# Mutating a minibinder against a SpoIIAA-like protein

The target was a SpoIIAA-like protein from Pontibacter akesuensis.

Target sequence: MIIYHNSIITLDYNPATDILSVALPDMQAHSISEVEHCLDIIAEHIVSYDVKKLLLDSSKAVVEVGDEAYRSLILQFSRQLMKTRLQKVARIATPVASQEHRANLVAEEVHQLNPAVAYENFTGRAAALDWLLL

Starting binder sequence: SEEQIERDVAEFAEYANSEAGRRKLMALLQFLEERAPAPEREKIEEHLEQLAKDPSEEEYREAIRFLVESGASDELRRLLQ

Modelled complex:
């Protein structure tokens, strides 16, 4: 069921499985504040619904920001999620290998800060959903 | 068992004292309403109507008992833990 929608993101919550799903927006240098706002909205709904499982769909996201801007966005989002009861995060990968390499490096840094949250990266939605239900 | 049912109902009712717990309960009822056979759907609609009008703790507890008795304990457990 859709619990939030704007022109950029849609939050789809499944109350039978406790999975929140969202397609991540494009990340471009001119849109960093909009991306921050979208990430804030996701974190707010994780708190207000006490969500335990998150599916992040990056498969259609175009990422055209520098390494430090990307890292800053993801670390800030990770710090917000540390205040929640989130247990598992599944990410659907982009098709761009250089972005996936950068995403994996940042994900390792995030895991060091919050080792209690299980994180896995996937190439498809079905496998990601199956893993979240384990 | 009857003891497990009462234990589940008490645990879920305590969680539903929070705003997040109430949001999840309402979301689960709406989700199941869309999928339930007609007789069960009518009962879910009655609970949703009761909960829409400044509901008491007992009205939340009645909806939770209905969900447990109708076989939704696993869904409730996933949401409330």
């Amino acid at each position: 069921m859709i619990i939030y929608h704007n022109s950029i993101i849609t939050l789809d919550y499944n109350p039978a499985t406790d999975i929140l799903s969202v397609a991540l927006p494009d990340m471009q240098a001119h849109s960093i504040s909009e991306v921050e706002h979208c990430l804030d909205i996701i974190a707010e709904h994780i708190v207000s619904y006490d969500v335990k499982k998150l599916l992040l769909d990056s498969s259609k996201a175009v990422v055209e920001v520098g390494d430090e801007a990307y890292r800053s966005l993801i670390l800030q989002f990770s710090r917000q999620l540390m205040k929640t009861r989130l247990q598992k995060v599944a990410r659907i990968a982009t098709p761009v290998a250089s972005q996936e390499h950068r995403a994996n490096l940042v994900a390792e840094e995030v895991h060091q800060l919050n080792p209690a949250v299980a994180y896995e990266n996937f190439t498809g939605r079905a496998a990601a959903l199956d893993w979240l239900l384990l | 068992s009857e003891e497990q049912i009462e234990r589940d109902v008490a645990e879920f009712a305590e969680y539903a004292n929070s705003e997040a717990g109430r949001r999840k309960l309402m979301a689960l009822l709406q989700f199941l309403e869309e999928r339930a056979p007609a007789p069960e759907r009518e009962k879910i609609e009655e609970h949703l109507e009761q909960l829409a009008k400044d509901p008491s703790e007992e009205e939340y507890r009645e909806a939770i008992r209905f969900l447990v008795e109708s076989g939704a304990s696993d869904e409730l457990r996933r949401l409330l833990q």

Every structure and outcome here was computed, not measured in an assay.

## L80F

L80F was predicted to be tolerated, and the starting design remained the template, the best design so far. Binder L80, in the terminal loop, only grazed target K52. Phenylalanine also brushed target R85, but such glancing contacts probably buried little surface.

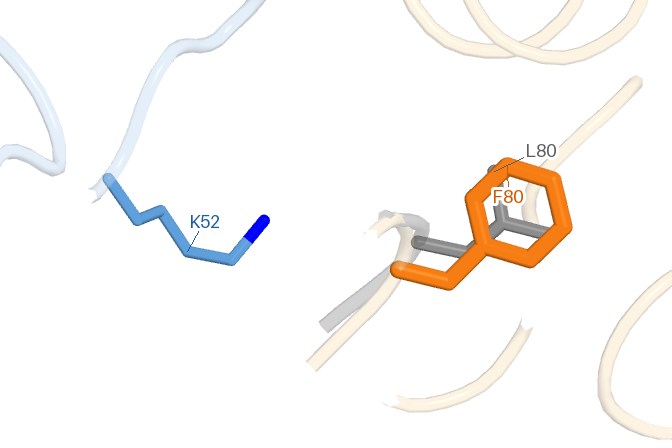
L80F beside target K52, with the old side chain gray, the new one orange and target residues blue. Each close-up shows one of several predicted models, with close polar atoms joined by dashes; only those that persist from model to model count as bonds in the text.

## K24H

Predicted affinity fell sharply with K24H. From helix 2, binder K24 had formed a salt bridge with target D18, hydrogen-bonded to the D50 backbone and packed against Y49 and D50, despite the nearby positive charge of target K52. The mutant could not be placed reliably on the target. Shorter and mostly neutral, histidine probably could not replace the salt bridge.

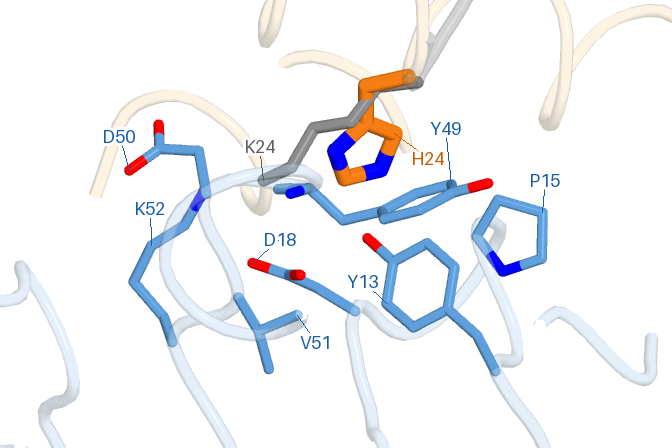
K24H among target D18, Y49, D50 and K52.

## A20H

A20H was predicted to be harmful. Binder A20, in helix 2, had rested against target Y49 and D50, whereas histidine kept only the D50 contact. The ring may have been too bulky to sit where the methyl group had.

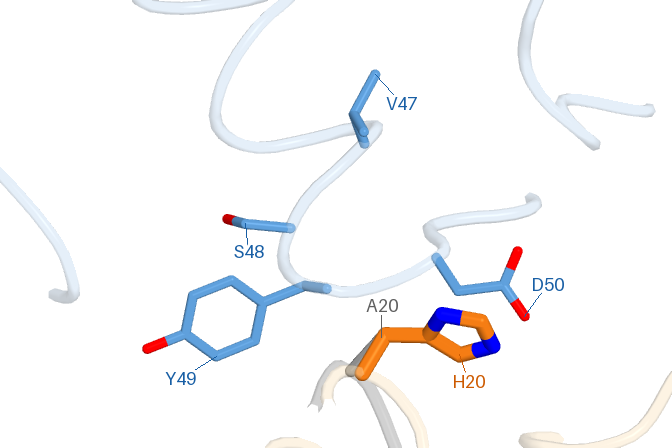
A20H near target S48, Y49 and D50.

## L28M

The predicted effect of L28M was negative. Both side chains packed against target P15 from helix 2, but in the mutant, binder F31 lost contact with target N14. Flexible, unbranched methionine may have supported this patch less well than leucine.

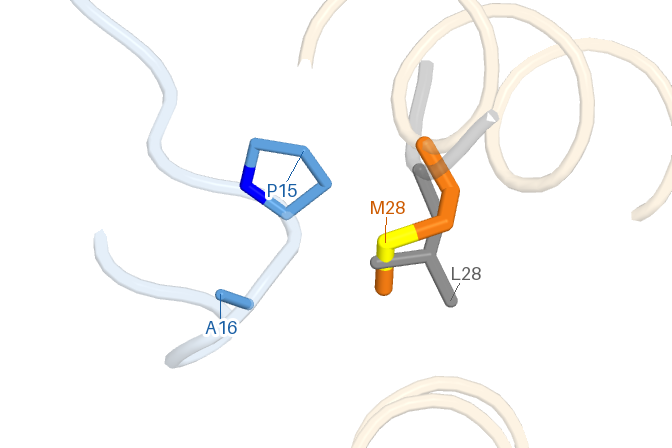
L28M beside target P15 and A16.

## K24Q

K24Q was predicted to be severely damaging, and no dependable binding pose emerged. Glutamine can donate hydrogen bonds but has no charge, so it could not reproduce the lysine's salt bridge to target D18.

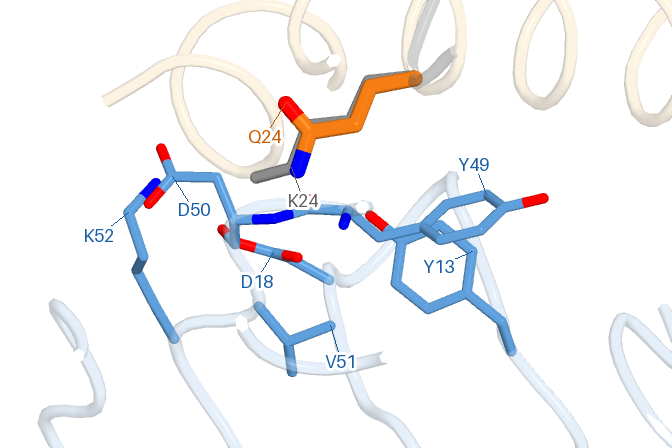
K24Q laid onto the template's pose, near target D18, Y49, D50 and K52.

## A20D

With A20D, predicted binding was greatly reduced, and the binder's position became uncertain. Alanine had lain against target Y49 and D50, so a carboxylate here would probably be repelled by D50. Together with the histidine mutant, this suggested a preference for a small, neutral side chain.

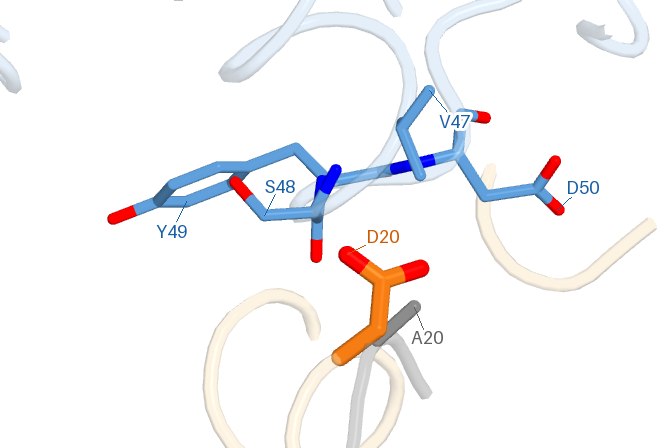
A20D laid onto the template's pose, near target Y49 and D50.

## Q30F

Predicted affinity dropped with Q30F. Binder Q30, in helix 2, had packed against target M1, which the phenylalanine hardly reached. Aromatic rings often pair well with methionine, but this rigid one apparently could not lie where the flexible glutamine had.

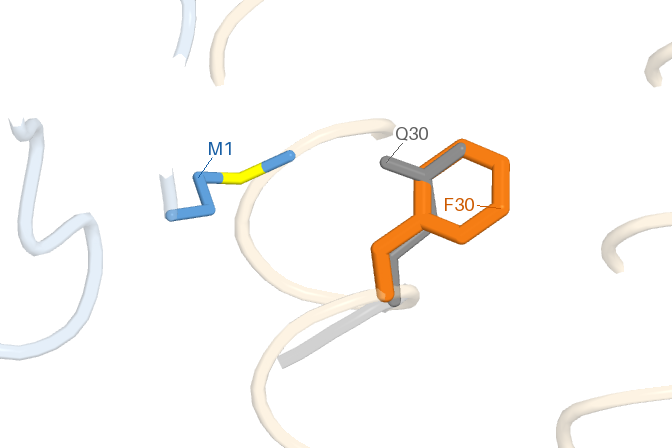
Q30F beside target M1.

## A27I

A27I was predicted to be damaging. Binder A27, in helix 2, had nestled against target M1, Y13 and P15. Isoleucine kept these partners and added Y49, while binder K24 gained a salt bridge to target D50 and binder F31 reached target M1. These gains did not explain the outcome; crowding, or the lower helix propensity of a β-branched residue, may have outweighed them.

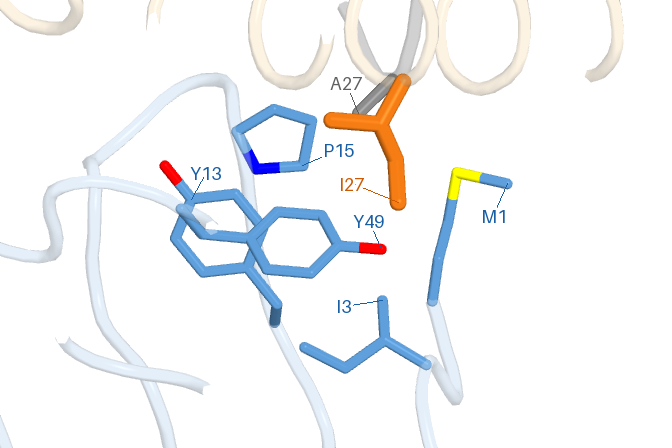
A27I among target M1, Y13, P15 and Y49.

## K24R

Predicted binding was strongly reduced by K24R. Arginine kept the salt bridge to target D18, added one to D50 and hydrogen-bonded to the Y49 and D50 backbones. However, it lay near the like charge of target R85 as well as K52. Binder Y15 also lost its hydrogen bond to target D50, and binder L79 its packing on target P15. Positive charge alone was not enough, and lysine's size and shape probably mattered too.

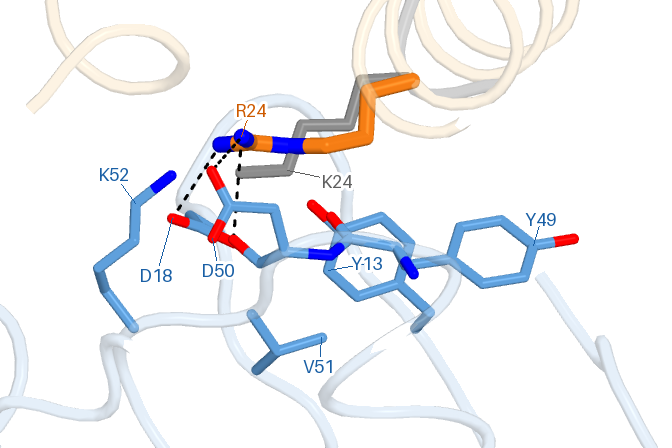
K24R among target D18, Y49, D50 and K52.

## F31W

F31W was predicted to be advantageous, and this mutant became the template. Binder F31, in helix 2, had packed against target N14, P15 and A16, whereas tryptophan touched just P15 and A16. Its broader ring may have covered this nonpolar part of the loop better, although the contacts alone did not show why it was preferred.

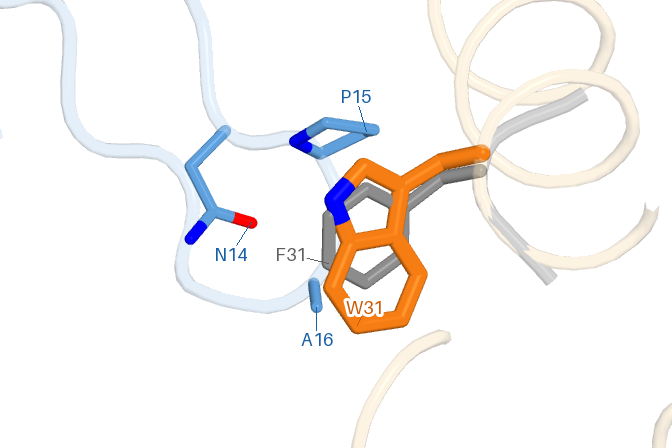
F31W beside target N14, P15 and A16.

## K24I

On the new template, K24I had a strongly negative predicted effect and left no credible pose. Isoleucine offered neither a charge for target D18 nor a side-chain donor for the Y49 and D50 backbones, both of which the lysine engaged in this template.

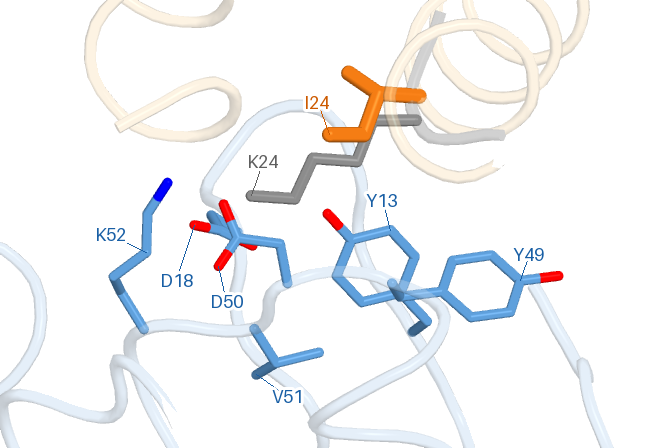
K24I laid onto the template's pose, near target D18, Y49, D50 and K52.

## L79A

Predicted affinity rose with L79A, which joined F31W in the template. Binder L79, in helix 5, had packed against target P15 and D18 and made a backbone hydrogen bond to K52. Alanine only skimmed P15, and binder Q81 lost a backbone hydrogen bond to target Q87. In exchange, binder L28 reached target A16 and binder R78 packed against target T17. Removing bulk may have let these neighbors settle closer to the target loop.

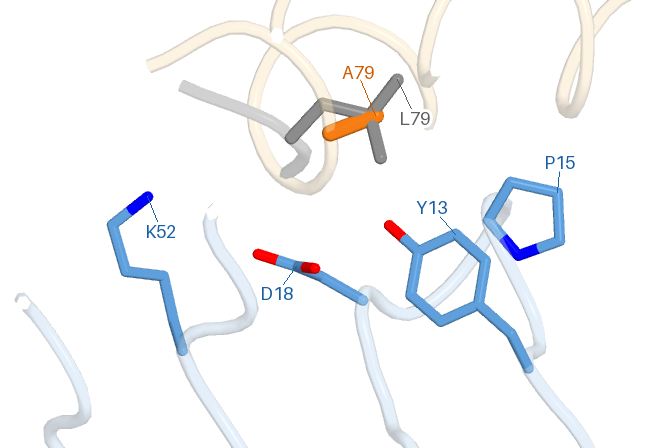
L79A near target P15, D18 and K52.

## A27V

A27V was predicted to be harmful. In this template, binder A27 touched target M1 and P15. Valine added Y13, and binder W31 reached target M1, but binder L28 lost its contact with target A16. As with isoleucine, a larger, β-branched side chain seemed to suit this helical position less well than alanine.

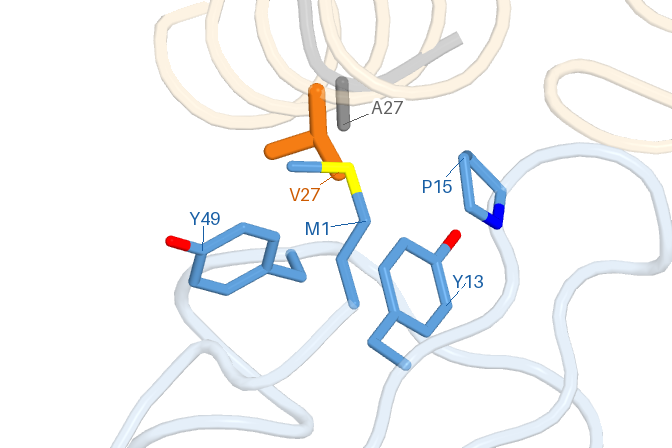
A27V among target M1, Y13, P15 and Y49.

## R22H

Predicted binding was improved by R22H, and the mutation was carried forward. Neither side chain at this helix 2 position made lasting contact with the target, and binder K24 lost its hydrogen bond to the target Y49 backbone. The contacts did not account for the gain, which may have arisen within the binder.

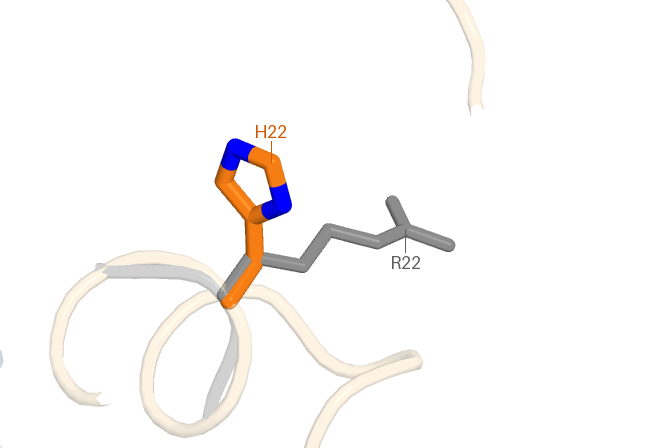
R22H, with no target residue close enough to be drawn.

## L28F

Predicted affinity fell steeply with L28F. Phenylalanine packed against target P15 and A16, as leucine had, but binder R78 lost contact with target T17. Like methionine, it appeared to disturb a neighbor, suggesting that this site needed leucine's shape as well as its hydrophobicity.

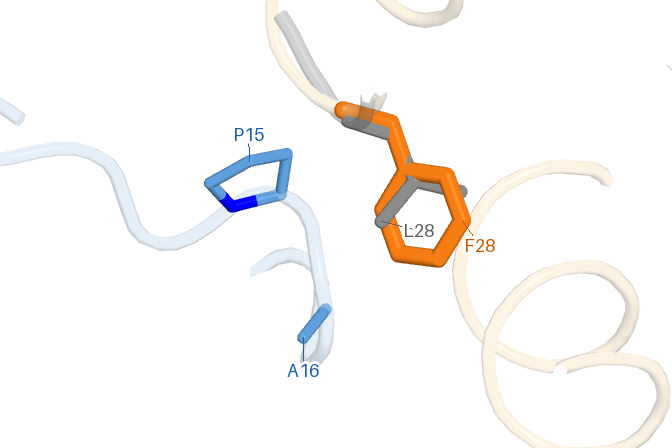
L28F beside target P15 and A16.

## D74E

D74E left predicted binding essentially unchanged and was not kept. Neither acidic side chain at this helix 5 position engaged the target steadily. Binder R78 lost its hydrogen bond to the target A16 backbone, with little apparent consequence.

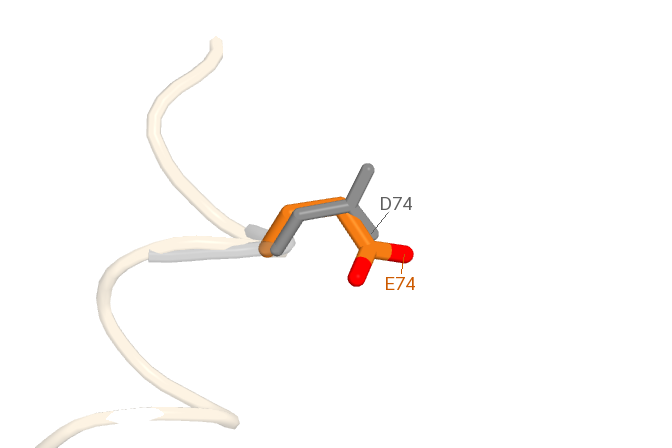
D74E, with no target residue close enough to be drawn.

## The resulting design

The best design combined F31W, L79A and R22H. Its predicted binding was greatly improved over the start, and its interface was modelled with confidence.

Final binder sequence: SEEQIERDVAEFAEYANSEAGHRKLMALLQWLEERAPAPEREKIEEHLEQLAKDPSEEEYREAIRFLVESGASDELRRALQ

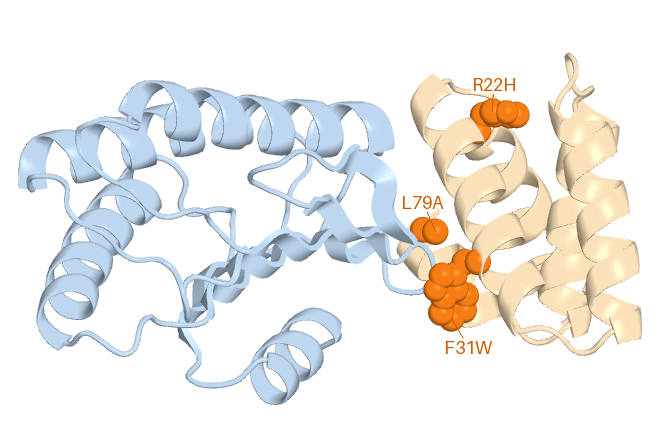
The final complex, with the target pale blue, the binder pale orange and the side chains that differ from the start as orange spheres.

## What this target wants from a binder

The predictions favored lysine at binder position 24, paired with target D18 and hydrogen-bonded to the D50 backbone. Every replacement tried, even arginine, was predicted to be very harmful. Nearby, binder Y15 hydrogen-bonded to target D50 and binder R23 to the target S48 backbone, although neither position was varied.

The predictions also favored well-fitted nonpolar cover around target P15 and A16, with alanine at binder position 27, leucine at 28 and tryptophan at 31. In helix 5, alanine was preferred to leucine at 79, while the untested binder E75 and R78 contacted the same target loop. Histidine was favored at binder position 22, for no clear interface reason.

The changes to avoid in the binder were bulk or negative charge at 20, β-branching at 27, methionine or phenylalanine at 28, and phenylalanine at 30. Extra contacts did not reliably raise predicted affinity, and the fit of each side chain among its neighbors appeared to matter more.